Scientist: The starting design is an antibody Fv against a MaoC-like domain-containing protein from the Parcubacteria group.

Target: MTHEYTPNTYVFDELTIGQSYEFTRVIKDTDIKIFSELTGDRNPLHVDSEYARTTQFGGVVAHGMLVSSLFSTLVGMYLPGKYCLYLSQDLQFRNPLRPNEEVRVHGKIISKHASLRIIEIRTVVFGANDKVMVDGLAKVKVLK

Starting design: VH: QVQLQESGPGLVAPSQSLSITCTVSGFSLKYFDMNWVRQPPGKGLEWLGMIDTRGETKYNSALKSRLSISKDNSKSQVFLKMNSLHTDDTARYYCARQRSNFLLYWGQGTTLTVSS VL: DIVLTQSPASLSASVGETVTITCRASGNLNKVLAWYQQKQGKSPQLLVYSASKLADGVPSRFSGSGSGTQYSLKINSLQPEDFGSYYCQHNYGNIITFGGGTKLEIK

Here is the predicted structure of the unmutated complex.
């Protein structure tokens, strides 16, 4: 058994404002290809190295939505994990991510709404040297 | 390059107020929680308080009535204010940037002496 | 409020020895426990986070362990640069608590 396949099981009353979690991931060039195939987003910026080299980015970059998809892992596996209902996610794409770069995915609970059993989580993807790649806010209902 | 630098008055009389500024560079205060920690000469570390990315604060309960932490994101500055100084407030004062649950980046600190 | 009790308060040891510093908590920390080294005249430096994970650049002779209310920092084969003070730290609900510190002096 590995812990990466078993979600945390926080119930609402266990969660506190200021509680945080973070993990690292590498978004590989093969992940970008799979995401393009899965979603149909084959914009040449993401899949055509010759075209991408001519842009201000100088090469292929990951889809902002692929990078942001790591917030699904954060919420669904870790904070709060199993008993989540993901209601909304606000996103701002700050900087582009190159293939095969490591990111640090960070979440911190900034509010709790007891009657609704909703938490708000500040979500950020950091690149090298703590450069902000994506930031936003998740609203999550905690079912237990 | 992440840098934190504290600046303060150095010497202050008892009963007066303290104001220390932490100036940061290499990152935006919009995305990182900031903490204040002090260390009296020859003694251990004492957490004073923090300010989060939204401007919400938490304080050491023993000092809460005398402390105020604020920030100005556009100037990259965090401020510590402490009223009604005593001689036991003599210490080195640090600002620190939080990562997750711990303090990864620290300033070099600034010394405050409270003396008549 | 969580109270962290470090022991010993001071310790003398020789280069090459192995030492262990403990941090005992008044309640369960769920491994939210960090260790810092502070050399004389310098700012604290993170050594260990999440009870057992080494911070970047920290030599492998340092190791952290523990769970619940009992945590330890172990230094194998002490080096001259290891003397200084060591602090454990917990964070709950944006409230940070430090242990009282352990002063390590090398004979």
């Amino acid at each position: 058994m590995t812990h990466e396949y078993t979600p945390n099981t926080y119930v609402f009353d266990e969660l506190t404002i200021g509680q945080s979690y973070e993990f690292t991931r590498v978004i590989k060039d093969t992940d970008i290809k799979i995401f393009s195939e899965l979603t149909g987003d084959r914009n040449p910026l993401h899949v055509d190295s010759e075209y991408a080299r001519t842009t201000q980015f100088g090469g292929v970059v990951a889809h902002g939505m692929l990078v942001s998809s790591l917030f699904s892992t954060l919420v669904g596996m870790y904070l709060p994990g199993k008993y989540c209902l993901y209601l909304s996610q606000d996103l701002q794409f700050r900087n582009p991510l190159r293939p095969n770069e490591e990111v640090r995915v960070h979440g911190k609970i900034i509010s709790k709404h007891a009657s609704l059993r909703i938490i708000e989580i500040r979500t950020v993807v950091f690149g090298a040297n703590d450069k902000v790649m994506v930031d936003g806010l998740a609203k999550v209902k905690v079912l237990k | 390059q992440v840098q934190l630098q504290e600046s303060g008055p150095g010497l202050v009389a008892p009963s007066q107020s303290l104001s220390i500024t932490c100036t940061v560079s290499g990152f935006s205060l919009k995305y990182f929680d900031m903490n204040w920690v002090r260390q009296p000469p020859g003694k251990g570390l004492e957490w004073l308080g923090m300010i989060d990315t939204r401007g919400e604060t938490k304080y050491n309960s023993a000092l809460k009535s005398r402390l105020s932490i604020s920030k100005d994101n556009s100037k990259s500055q965090v401020f510590l204010k402490m009223n009604s100084l005593h001689t036991d407030d003599t210490a080195r004062y640090y600002c620190a940037r939080q990562r997750s649950n711990f303090l990864l980046y620290w300033g070099q600190g600034t010394t405050l002496t409270v003396s008549s | 409020d969580i109270v962290l009790t470090q022991s010993p308060a001071s310790l003398s040891a020789s280069v090459g020895e192995t030492v262990t510093i403990t941090c005992r908590a008044s309640g369960n920390l769920n491994k939210v426990l960090a260790w810092y080294q502070q050399k004389q005249g310098k700012s604290p430096q993170l050594l260990v986070y999440s009870a057992s994970k080494l911070a970047d650049g920290v030599p492998s002779r340092f190791s952290g362990s523990g769970s619940g209310t009992q945590y330890s920092l172990k230094i194998n084969s002490l080096q001259p640069e290891d003397f200084g003070s060591y602090y454990c730290q917990h964070n709950y609900g944006n409230i940070i608590t430090f242990g009282g510190g352990t002063k390590l002096e090398i004979k």

How does it sit?

Colleague: The structures and effects I describe are a model's predictions, plausible but unverified by measurement. Numbering runs sequentially along each chain, with HC and LC marking the antibody's heavy and light chains.

The Fv lies mostly across the target's strands. HC Y31 and F32 cover a patch around target F126. HC D33, R97 and R99 form salt bridges with target K108, D130 and E22, respectively, although both arginines also sit near the positive target R104. The light chain contributes through CDR-L3.

Scientist: LC Y92, in that loop, rests against target T16. What does Y92H do to binding?

Colleague: It enhances predicted binding, and this variant becomes the working design. Histidine keeps the T16 contact, while HC S100 gains a hydrogen bond to target S20. The smaller ring may let neighbouring loops settle better.

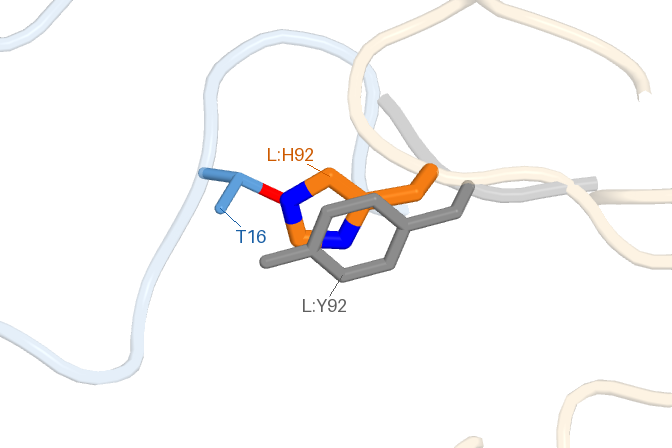
LC Y92H beside target T16, with the old side chain gray, the new one orange and target residues blue. Only one of the repeated predictions is pictured each time, with dashes for its possible hydrogen bonds; the discussion ignores those that don't recur across predictions.

Scientist: LC N94 hydrogen-bonds to target K108. Is N94V an upgrade?

Colleague: No, it's a predicted downgrade, so asparagine stays. Valine only grazes target I17 and G18, and its side chain cannot accept a hydrogen bond from lysine, which probably explains the loss.

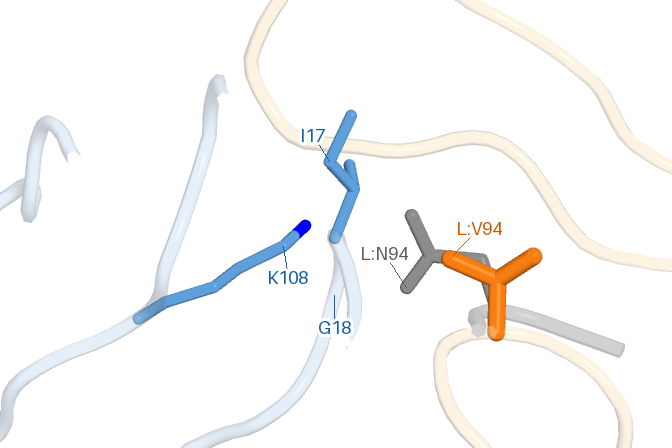
LC N94V with target I17, G18 and K108.

Scientist: HC T53 in CDR-H2 brushes target R122, while HC R99 in CDR-H3 pairs with target E22 and lies against R104. Does T53W with R99E lose or gain affinity?

Colleague: It loses a great deal of predicted affinity and is dropped. The model finds no reliable placement for it. Glutamate might suit target R104 but would probably repel E22, and the bulky tryptophan could also be responsible.

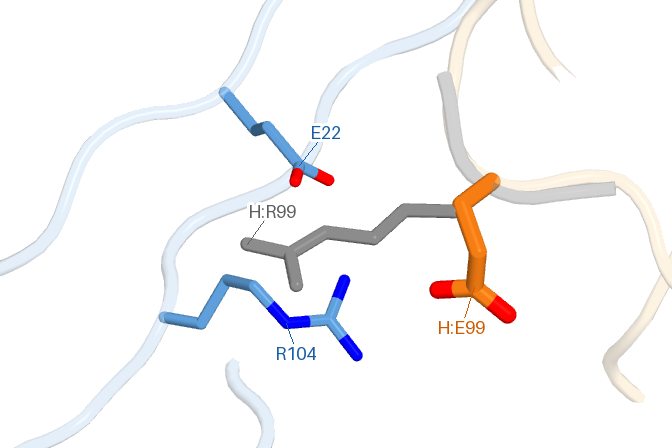
HC R99E overlaid on the earlier pose, with target E22 and R104.

Scientist: LC V32 in CDR-L1 has no lasting contact with the target. Would V32I help or hurt?

Colleague: Neither, really, in the prediction, so valine stays. Isoleucine doesn't engage the target either. Elsewhere, HC K30 gains a backbone hydrogen bond to target R122 and HC S100 loses its bond to target S20, changes that may offset each other.

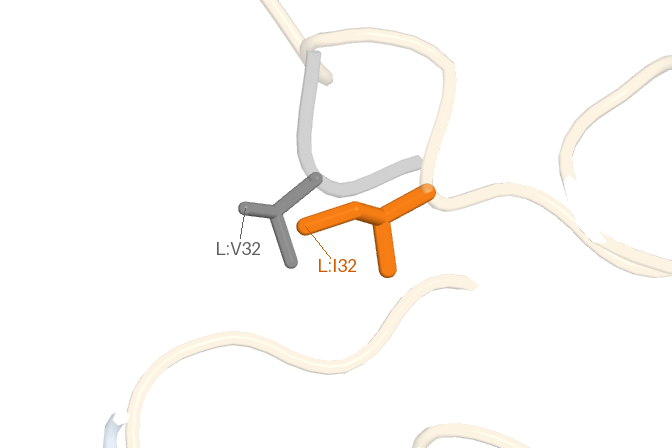
LC V32I, with no target residue close enough to draw.

Scientist: HC F32 leans on target F126 and D130, while HC D33 and R99 pair with target K108 and E22. Explain what F32L, D33G and R99L do together.

Colleague: They severely impair modelled binding and aren't kept. No dependable pose emerges. Removing an aromatic ring along with those charged partners probably strips away too much, but I can't apportion the damage.

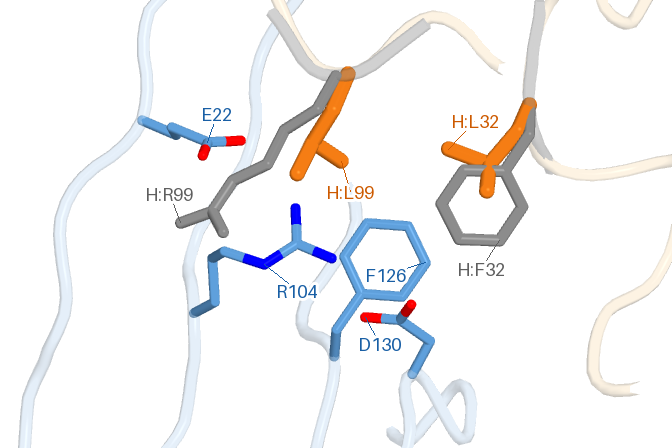
HC R99L and F32L overlaid on the earlier pose, with target E22, R104, F126 and D130.

Scientist: Take HC R99S, replacing the partner of target E22, with LC H92Y, restoring tyrosine beside target T16. Is that an upgrade?

Colleague: No, it's a large computed downgrade, and the working design stands. The placement is uncertain. Serine cannot form the salt bridge, and tyrosine already compares poorly with histidine here, so both edits may contribute.

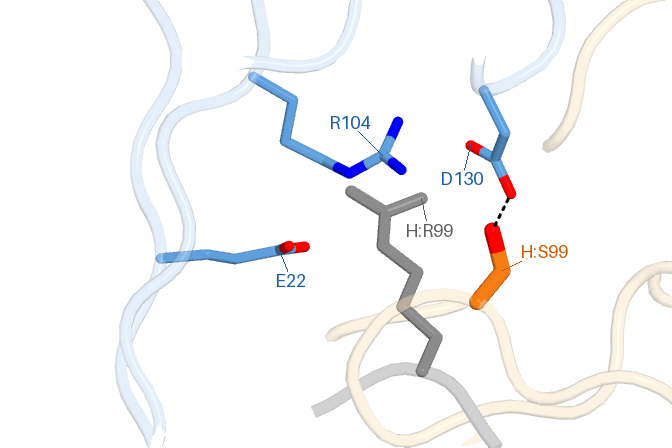
HC R99S with target E22, R104 and D130.

Scientist: LC N91 and I95, in CDR-L3, make no consistent target contact. Does a variant with N91Y and I95V lose or gain affinity?

Colleague: It gains greatly in predicted affinity, and both edits join the working design. LC Y91 lies against target G18 and hydrogen-bonds to its backbone. LC V95 remains unengaged, and HC S100 loses its bond to target S20. Glycine leaves its backbone accessible to a long, flat side chain, so tyrosine is a plausible contributor, though the edits aren't separated.

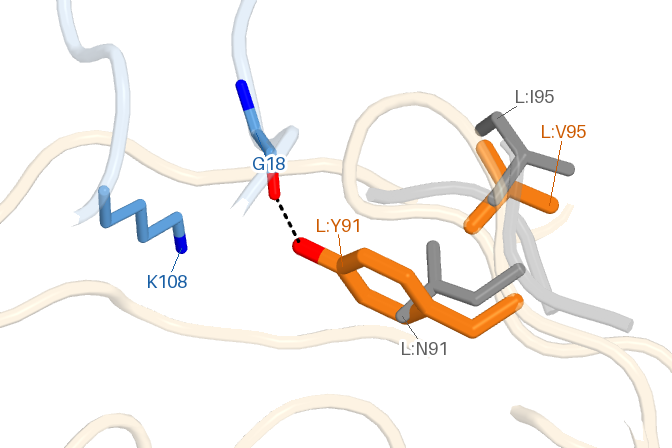
LC N91Y and I95V with target G18 and K108.

Scientist: HC F32 still meets target F126 and D130, and HC D33 pairs with target K108. Would F32Y with D33Y help or hurt?

Colleague: They're predicted to hurt badly, so neither stays. Without a trustworthy pose, I can only infer that the salt bridge is missed or that adjacent tyrosines crowd CDR-H1 against the target.

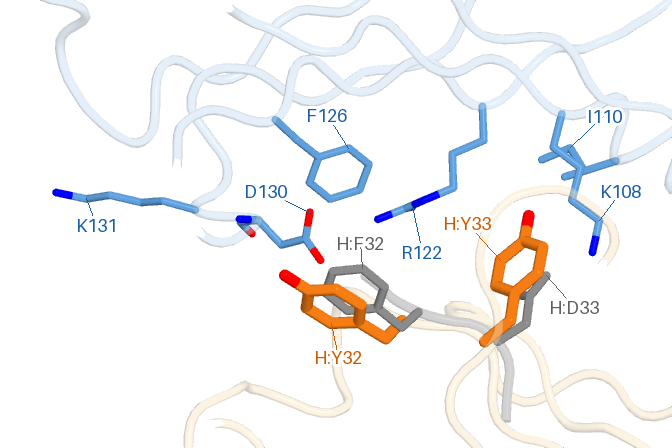
HC F32Y and D33Y overlaid on the earlier pose, with target K108, I110, R122, F126, D130 and K131.

Scientist: HC M34, in the same loop, holds no stable contact with the target. What does M34V do?

Colleague: It leaves predicted binding about unchanged, and methionine stays. Valine makes no lasting contact either, which suggests this side chain has little direct part in recognition.

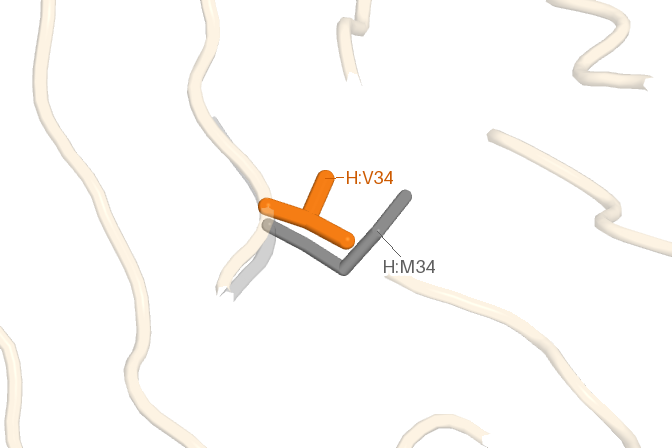
HC M34V, with no target residue close enough to draw.

Scientist: HC Y31 now hydrogen-bonds to target R94 and rests on V132 and D135. HC R99 pairs with target E22, and HC S100 skims target S20, E22 and H106. Is combining Y31N, R99P and S100G an upgrade?

Colleague: No, it's a steep predicted downgrade and is set aside. The Fv shifts. HC N31 and P99 make backbone hydrogen bonds to target R122 and R104, respectively, the proline meets target F126 and D130, and HC G100 makes only glancing contacts. HC F102 and LC Y49 reach target R104, and HC L104 reaches target D130.

However, the E22 salt bridge disappears, HC F32 leaves target D130, and LC H92 leaves target T16. The new contacts apparently don't compensate for those they replace.

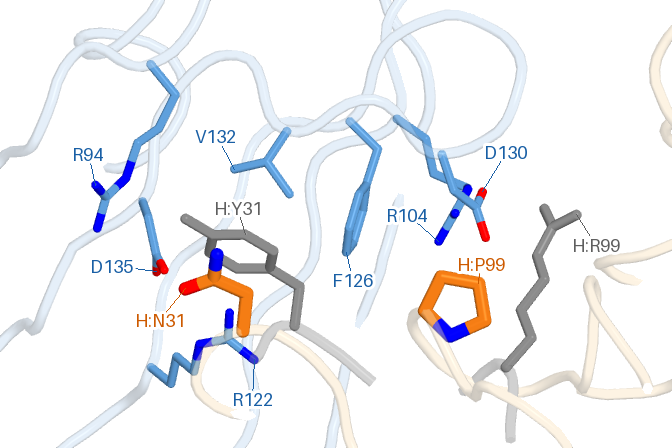
HC Y31N and R99P with target R94, R104, R122, F126, D130, V132 and D135.

Scientist: Between them, HC Y31 and F32 touch target R94, F126, D130, V132 and D135. Does Y31L with F32S lose or gain affinity?

Colleague: It's expected to lose heavily, so both rings stay. The model can't settle on a pose. Leucine and serine probably cannot cover the hydrophobic surface of F126 and V132 as broad aromatic rings do.

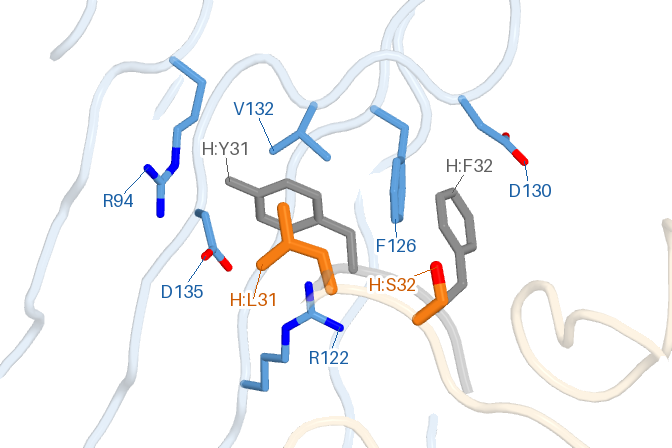
HC Y31L and F32S with target R94, R122, F126, D130, V132 and D135.

Scientist: LC Y91 holds target G18, and LC H92 touches target T16. Would reverting both, with Y91N and H92Y, help or hurt?

Colleague: It hurts greatly in the prediction, and the working design is retained. LC Y92 still touches T16, but LC N91 gives up the packing and hydrogen bond at G18. Since LC V95 remains, that valine cannot sustain the earlier gains on its own.

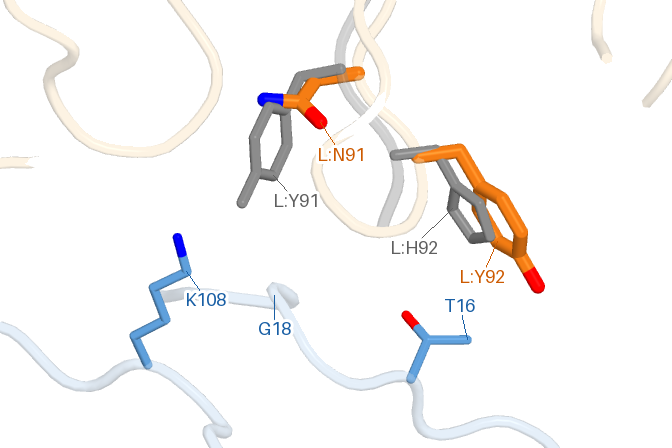
LC Y91N and H92Y with target T16, G18 and K108.

Scientist: HC K30, in CDR-H1, just reaches target R122. Explain what K30R does.

Colleague: Computed binding stays about level, so the edit isn't adopted. Arginine finds no regular partner, and HC R54 loses its hydrogen bond to the backbone of target I110. Exchanging positive side chains at the periphery seems to matter little.

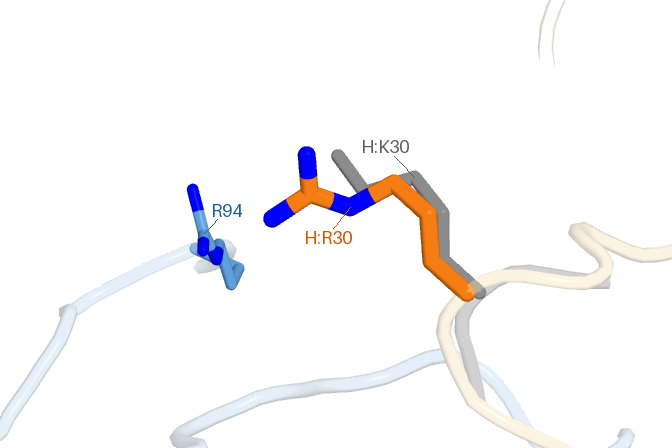
HC K30R with target R94.

Scientist: HC K30 brushes target R122, HC D52 in CDR-H2 grazes target K108, and HC L104 in CDR-H3 has no persistent contact. Are K30T, D52T and L104D together an upgrade?

Colleague: Yes, they're a predicted upgrade and enter the working design. The threonines keep the same faint contacts, and the aspartate doesn't engage. Elsewhere, HC Y31 gains packing against target V124 and a hydrogen bond to D135, while HC S100 regains its bond to target S20. The benefit may come from how the loops settle, but the edited residues' own contacts don't explain it, and no single edit can take credit.

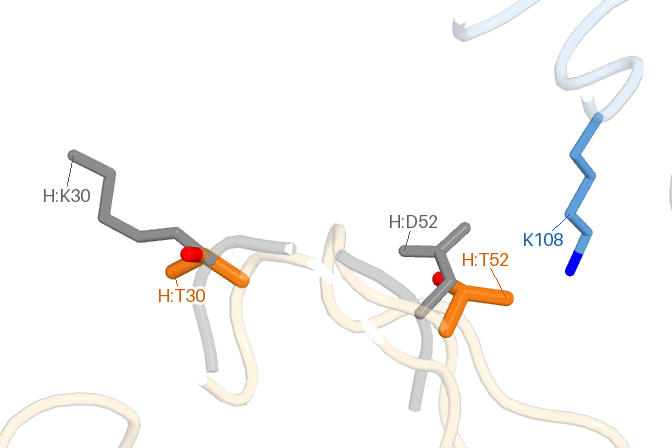
HC K30T and D52T with target K108.

Scientist: HC Y31 now covers target V124, F126, V132 and D135. HC R54 rests on target I110, and HC F102 skims target E22. Does combining Y31E, R54K and F102K lose or gain affinity?

Colleague: Predicted affinity falls sharply, and the variant is discarded. It has no convincing pose. Glutamate would put a negative charge on a hydrophobic patch beside target D135, a likely penalty, although either lysine could add to it.

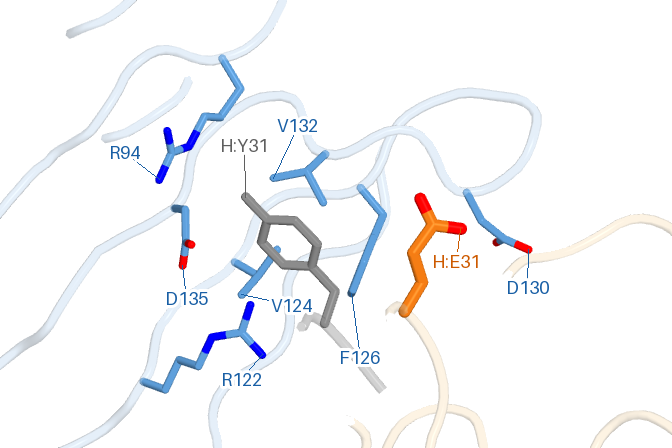
HC Y31E with target R94, R122, V124, F126, D130, V132 and D135.

Scientist: Which design comes out best overall?

Colleague: The one carrying HC K30T, D52T and L104D with LC N91Y, Y92H and I95V. It is predicted to bind far better than the start, and its interface is modelled with confidence.

Its sequence: VH: QVQLQESGPGLVAPSQSLSITCTVSGFSLTYFDMNWVRQPPGKGLEWLGMITTRGETKYNSALKSRLSISKDNSKSQVFLKMNSLHTDDTARYYCARQRSNFLDYWGQGTTLTVSS VL: DIVLTQSPASLSASVGETVTITCRASGNLNKVLAWYQQKQGKSPQLLVYSASKLADGVPSRFSGSGSGTQYSLKINSLQPEDFGSYYCQHYHGNVITFGGGTKLEIK

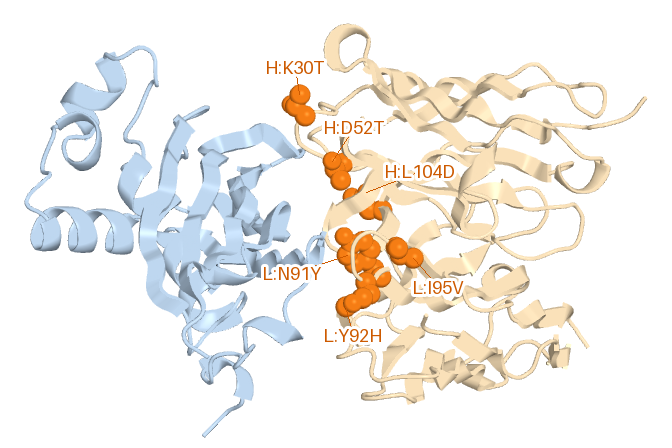
The whole final complex, with the target pale blue, the binder pale orange and side chains that differ from the start as orange spheres.

Scientist: What does this target want from a binder?

Colleague: The predictions favor aromatic rings at HC 31 and 32 over the patch around target F126, with the tyrosine also bonding to target D135. They favor matched charges too: HC D33 for target K108, HC R97 for target D130 and HC R99 for target E22. HC R54 adds packing against target I110, and the small polar HC S100 and N101 hydrogen-bond to target S20.

On the light chain, they favor LC Y91 against the backbone of target G18, histidine over tyrosine at LC 92, and a hydrogen-bonding residue such as LC N94 facing target K108.

They argue against valine at LC 94 and against giving up the CDR-H1 rings or the salt bridges, though that heavy-chain evidence comes entirely from combined edits. Single conservative swaps away from the main contacts offer little predicted benefit.